# Designing a helical minibinder against a sand fly MD-2-related protein

The target is an MD-2-related lipid-recognition domain-containing protein from sand flies (Phlebotominae).

Target sequence: MFRYILVGLLAAGISADLMDGITPCPNNVPLPLDVYVYGCDSLPCWVHNGDIVYFEMDFRVERFTQTLKPGVSLILGPLQIPFEIPPEDQDACGGLIGIVRCPLYQDDIARYGLGMKVEAPVSGVTVNLEFWLEDDWGQRVVCYRREQRIDQPRAIGEK

Starting binder, 86 residues: NQALFDALFAAFERENRRFRRSPAEARRSGSAGRNRAARKRKAKFLAEFLYATKRRDIDGLRKLADEIAREDPSMAGFARDLRAIL

Here is the predicted structure of the unmutated complex.
């Protein structure tokens, strides 16, 4: 019993391997299976305005998906500030890592990577970062939230 | 030149696979503080490299390759690959 429960839990539990502090988006949008934020040991991640934040996530699509578009918002209390995604990153299929490529088929698991330069209008605060991918039907196929601390820009010469 | 950027992305993927594997090695060394700082430096370099590559910033990539070679001996092979491509 205990041995088979552990095996079953490993098989079923591995389907949702999330970093501490990853939280769901509204409207039951699926969570990624895993999120890895580079340079961050625990949430909230600490960066300075002007830094580049890179993350990877593993996600499953629930249906045939031809295209993917990314979206990012910074949430601070009642404010939701959309982050403008540069043209180089607008095609999220181009951000897939490894051999899995668009089009994606039902139950495919893919890994997505995105580097963003932090350009927030505020510093010295912790915001809630919301990230999602939209498919060719305009549906969010994956979405997550995490806390992000954004400090003042680095001083000249500071590493 | 798409062949140039294909080579840059391939170099990134090789070094990124190495980076993603290394947490077990860092834990075994037993120097968590030094290992955390080294991992943050590597993470910063990988993030800056991918960001510059997607923006086709060749001058930035050359400067980054030199900085990596100077600051992280464990990434010397990666820095050498970058300089050979660029």
């Amino acid at each position: 019993m205990f041995r088979y429960i552990l095996v079953g839990l490993l098989a079923a539990g591995i389907s949702a391997d999330l970093m501490d502090g990853i939280t769901p988006c509204p409207n039951n949008v699926p969570l990624p299976l895993d999120v890895y934020v580079y340079g961050c040991d625990s949430l909230p991640c600490w960066v300075h305005n002007g830094d580049i934040v890179y993350f990877e996530m593993d996600f499953r699509v629930e249906r045939f998906t031809q295209t993917l578009k990314p979206g990012v918002s910074l949430i601070l209390g009642p404010l939701q500030i959309p982050f403008e995604i540069p043209p180089e990153d607008q095609d999220a299929c181009g951000g897939l890592i490894g051999i899995v490529r668009c089009p994606l088929y039902q139950d495919d698991i893919a890994r997505y990577g995105l580097g963003m330069k932090v350009e927030a209008p505020v510093s010295g605060v912790t915001v809630n970062l919301e990230f999602w991918l939209e498919d060719d039907w305009g549906q969010r196929v994956v979405c997550y939230r995490r806390e992000q601390r954004i400090d003042q820009p680095r001083a000249i010469g500071e590493k | 030149n798409q062949a140039l950027f294909d080579a840059l992305f391939a170099a990134f993927e090789r070094e990124n696979r190495r980076f993603r594997r290394s947490p077990a090695e860092a834990r075994r060394s037993g120097s968590a503080g030094r290992n955390r700082a080294a991992r943050k430096r590597k993470a910063k370099f990988l993030a800056e490299f991918l960001y510059a590559t997607k923006r086709r910033d060749i001058d930035g990539l050359r400067k980054l390759a030199d900085e990596i070679a100077r600051e992280d001996p464990s990434m010397a092979g990666f820095a050498r690959d970058l300089r050979a491509i660029l």

The site centers on target strands carrying the aromatic residues Y36 and Y54, with Y38 in an adjoining loop. Around them lie the target's acidic D41, E56 and D89 and basic R111, K117 and K159. The binder docks mainly through helices 1 and 2. All structures and binding effects here are computed predictions; none is measured.

Each round mutates the running best, initially the starting binder. Mutations always refer to binder residues.

## Round 1: R36T, E48R and Y51N

Binder R36 forms a salt bridge with target D41, E48 grazes target I52, and Y51 rests against target I52 and K117.

The variant's predicted affinity drops sharply, and it is set aside. No reliable pose emerges. Losing the ion pair or the aromatic packing could be responsible, but the three mutations cannot be separated.

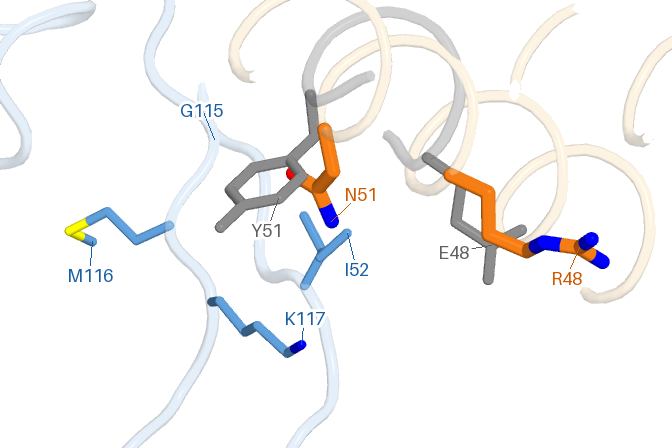
Y51N and E48R, laid onto the earlier design's pose near target I52 and K117, with old side chains gray, new ones orange and target residues blue. Throughout, dashed lines are the polar contacts of just the one model drawn; the discussion ignores those that don't recur across predictions.

## Round 2: A43E

The small binder residue A43 sits against target Y38.

With A43E, binding is expected to stay about level, so the running best stands. The glutamate packs on target Y36 and Y38 and hydrogen-bonds to Y36 and the G39 backbone. However, the pose shifts, separating binder F12 from target Y54 and binder N16 from target E56. Gains and losses probably cancel.

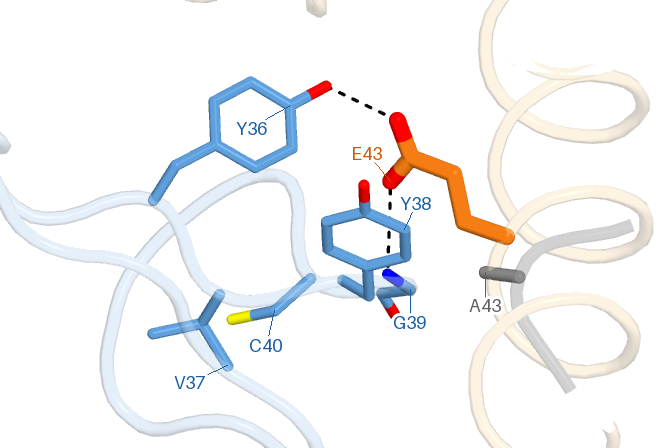
A43E beside target Y36, Y38 and G39.

## Round 3: E13D, Y51N and E71V

Binder E13 brushes target I97 and G98, Y51 covers target I52 and K117, and E71 pairs with target K159.

Carrying these mutations, the binder is predicted to be severely impaired, and none is kept. Again there is no dependable pose. Y51N is shared with round 1, suggesting that a short, polar asparagine cannot replace the ring's broad contact, though neither round isolates it.

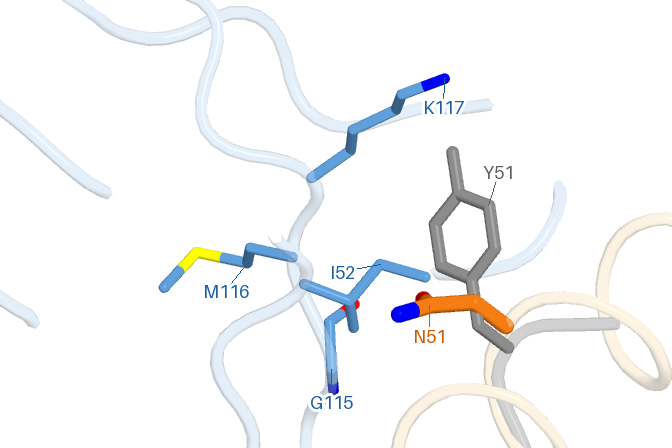
Y51N, laid onto the earlier design's pose near target I52 and K117.

## Round 4: F9K, N16R and K54R

Binder F9 has no lasting target contact. N16 hydrogen-bonds to target Y38 and E56, and K54 forms a salt bridge with target D89.

Together, the mutations strengthen the modelled association, and this variant becomes the running best. R16 forms a salt bridge with target E56 and lies along I97 and R111, despite sharing R111's charge. R54 hydrogen-bonds to the target backbone at G95 and G113, while K9 stays out of contact. Arginine's reach and multiple hydrogen-bond donors plausibly explain the gain, but no single mutation can claim it.

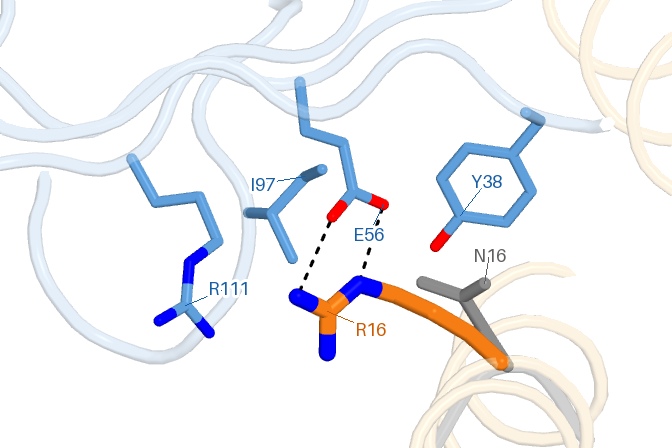
N16R among target Y38, E56, I97 and R111.

## Round 5: F19I, E48Y and R54H

Binder F19 spans target Y36 and Y38, E48 lightly touches target I52, and R54 bonds to the target backbone.

The predicted verdict is strongly detrimental, and the variant is dropped. Binder I19 reaches only target Y38, while Y48 packs on target I52. H54 trades the backbone bonds for a hydrogen bond to target D89. Histidine is shorter than arginine and mostly uncharged, so it may suit this acidic region poorly, although the other mutations could contribute.

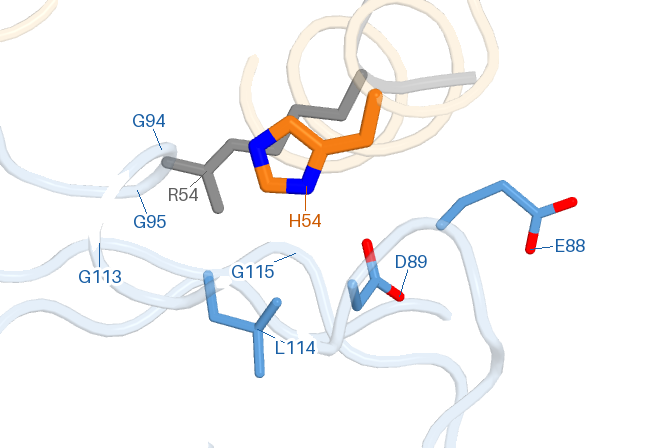
R54H near target D89, G95 and G113.

## Round 6: R16E, R20F and K40N

Binder R16 and R20 both form salt bridges with target E56, and R20 also lies across target Y36 and Y38. Binder K40 touches target G39.

Computed affinity falls steeply, so the running best is retained. The pose moves: E16 and F20 now meet target L10, and binder F12 and F19 lose their tyrosine partners. N40 still touches target G39. Removing both positive partners of target E56, and making one negative, probably unseats helix 1.

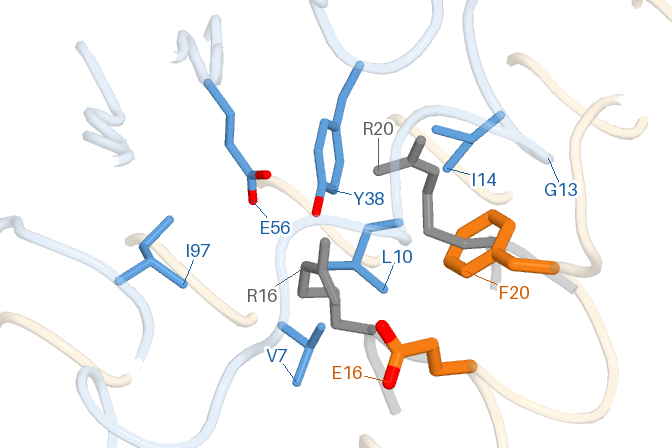
R20F and R16E, with target L10, G13, Y38 and E56.

## Round 7: F12M, K40G and A47L

Binder F12 rests on target Y54, K40 on target G39, and A47 on target I52.

Binding is expected to decrease greatly, and the mutations are discarded. Without a trustworthy pose, explanations are tentative. Leucine may crowd a space that fits alanine, glycine may destabilize helix 2, and methionine gives up an aromatic ring.

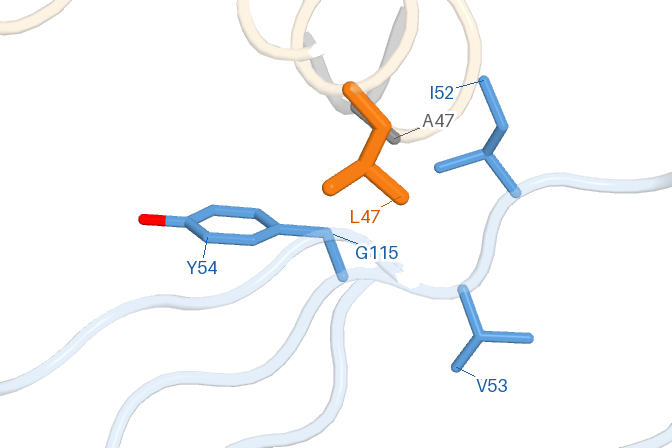
A47L, laid onto the earlier design's pose near target I52 and Y54.

## Round 8: R16E, K40R and E71G

Binder R16 pairs with target E56, K40 contacts target G39, and E71 pairs with target K159.

This binder is predicted to be heavily impaired and is not carried forward. Its placement is uncertain. As in round 6, repulsion between binder E16 and target E56 is a reasonable suspect. However, rounds 6 to 8 all alter binder K40 too, so that position may also matter.

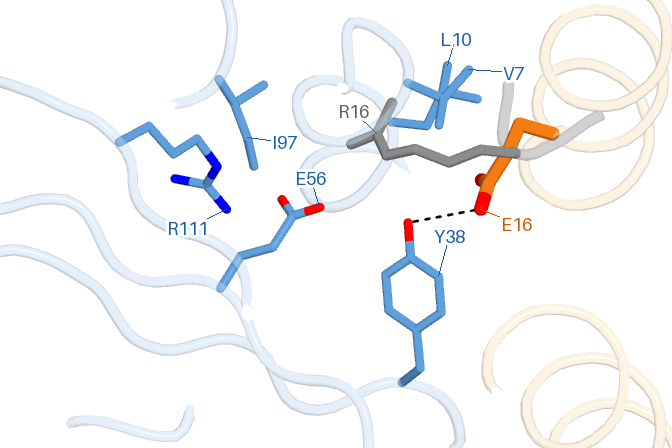
R16E with target Y38, E56, I97 and R111.

## Round 9: L50W

Binder L50, in helix 2, packs against target Y54.

L50W strengthens the predicted association and joins the running best. The tryptophan keeps the contact with target Y54 and extends over L114 and G115. Glycine has no side chain, so the broad indole ring can presumably lie close to the strand and bury more surface. Nearby, binder R54 gives up its bond to target G113 but gains the E88 backbone and a salt bridge with D89. As the only mutation, L50W earns the credit.

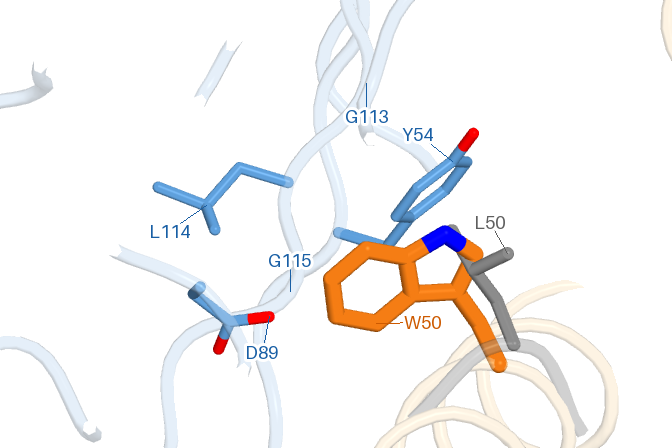
L50W beside target Y54, L114 and G115.

## Round 10: F19L, R36E and E71K

Binder F19 contacts target Y36 and Y38, R36 pairs with target D41, and E71 leans on target K159.

The computed effect is inconsequential, leaving the running best in place. L19 retains only target Y38, E36 sits near the like-charged target D41, and K71 still touches target K159. Binder R21 picks up the salt bridge to D41, perhaps compensating. This tolerance suggests that the charges at 36 and 71 are not essential, and that F19's lost contact alone does not explain round 5.

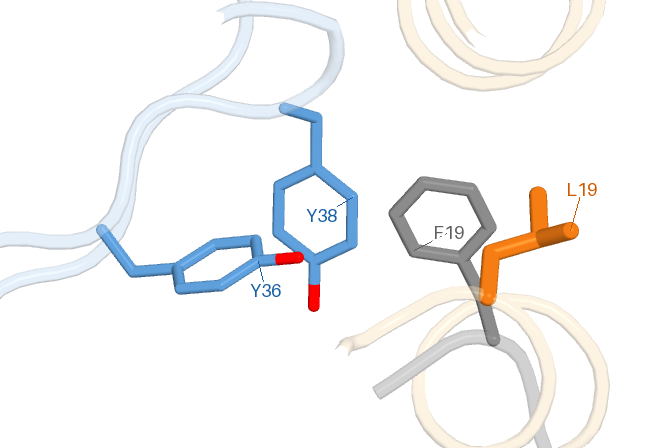
F19L beside target Y36 and Y38.

## Round 11: F12M, R36L and E71V

Binder F12 packs on target Y54, R36 pairs with target D41, and E71 touches target K159.

Predicted affinity decreases, and the variant is rejected. M12 still meets target Y54, but L36 hardly reaches target D41 and V71 loses steady contact. Binder W50 also slips off target G115. Since 36 and 71 tolerate charge reversal, losing the F12 ring is a candidate cause, consistent with round 7. Hydrophobic residues at those two polar positions could also cost something.

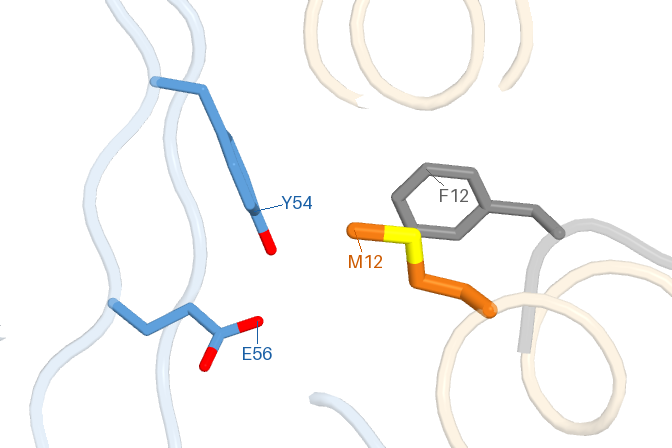
F12M near target Y54 and E56.

## Round 12: A47S

Binder A47 lies against target I52.

With A47S, binding is expected to remain roughly level, and alanine stays. Serine preserves the contact, although binder R16 stops packing on target Y38. Read alongside round 7, this suggests that small size matters more here than polarity.

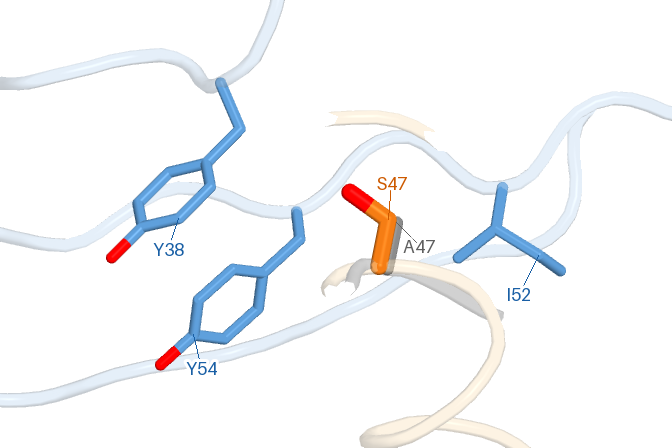
A47S among target Y38, I52 and Y54.

## Round 13: F19Y, K44R and E67S

Binder F19 covers target Y36 and Y38, K44 touches the like-charged target R154, and E67 forms a salt bridge with target K159.

The binder is essentially unchanged in predicted binding, so these mutations are not adopted. Y19 keeps both aromatic contacts and adds a hydrogen bond to the target G39 backbone. R44 remains near target R154, and S67 loses contact. The new bond may offset the lost salt bridge, or both may matter little.

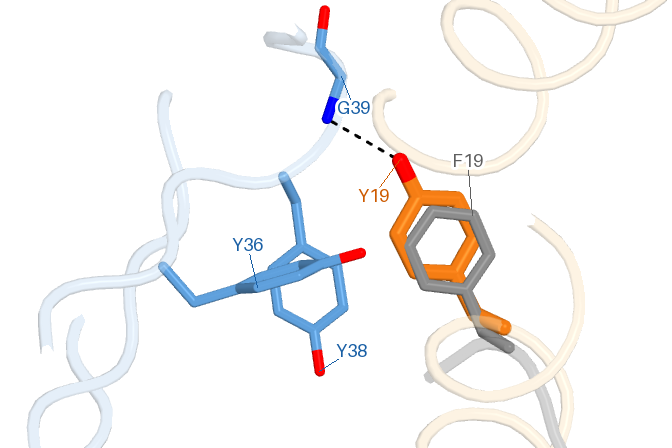
F19Y beside target Y36, Y38 and G39.

## Round 14: E13Q, K44R and R55H

Binder E13 skims target I97, and K44 neighbors target R154. R55 packs on target P86 and pairs with target D89.

The mutations do not appreciably alter the modelled association, and the running best holds. Q13 and R44 stay near the same partners. H55 keeps target P86 and exchanges the salt bridge for packing and a hydrogen bond with target E88, apparently a fair trade.

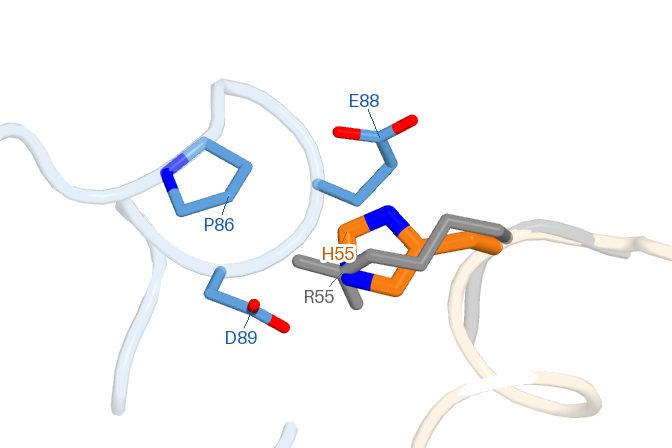
R55H near target P86, E88 and D89.

## Round 15: R80D

Binder R80, in helix 4, makes no persistent contact with the target.

The predicted effect is negligible, and R80 is retained. The aspartate makes no steady contact either, which likely explains why reversing this charge matters so little.

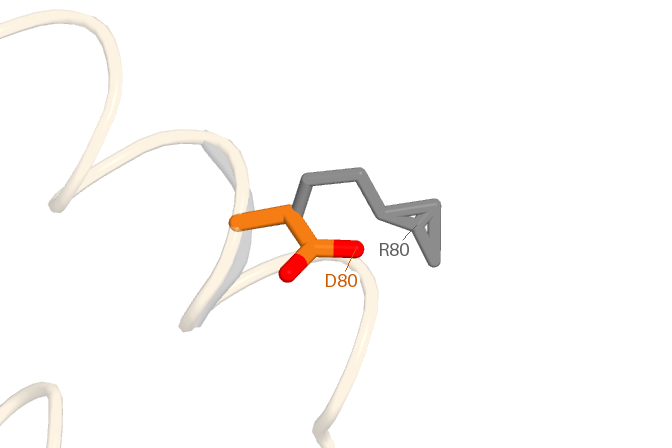
R80D, with no target residue close enough to be drawn.

## What the predictions favor

The overall best is the round 9 design, carrying F9K, N16R, L50W and K54R. Its interface is modelled with confidence, and it is predicted to bind far better than the starting binder.

Final sequence: NQALFDALKAAFERERRRFRRSPAEARRSGSAGRNRAARKRKAKFLAEFWYATRRRDIDGLRKLADEIAREDPSMAGFARDLRAIL

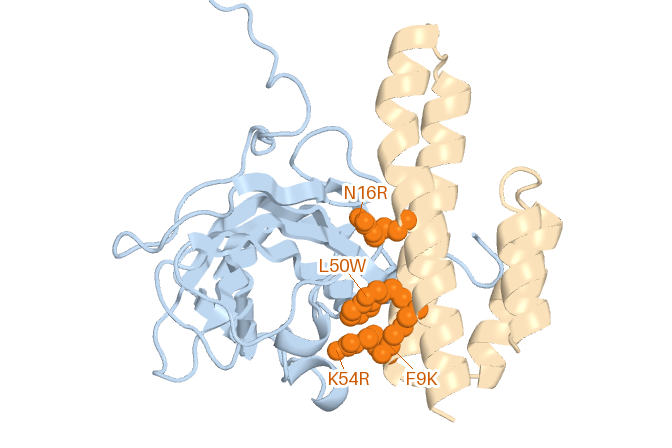
The whole final complex, with the target pale blue, the binder pale orange and side chains that differ from the start as orange spheres.

The predictions favor aromatic cover for the target's strands. The clearest case is binder W50 over target Y54, L114 and G115. Less direct evidence supports binder F12 on target Y54 and binder Y51 on target I52 and K117. Binder position 19, facing target Y36 and Y38, appears to accept phenylalanine, tyrosine or leucine, while position 47 suits alanine or serine.

Around this core, the models favor long, positive side chains: binder R16 and R20 at target E56, and binder R54 at target D89 and the nearby backbone. Binder positions 36, 43, 55, 67 and 71 look more forgiving, and extra hydrogen bonds alone do not guarantee a predicted gain.

The changes to avoid, all inferred from combined mutations, are a negative charge at binder position 16, loss of the ring at 12 or 51, bulk at 47 and histidine at 54. Replacing binder K40 also calls for caution.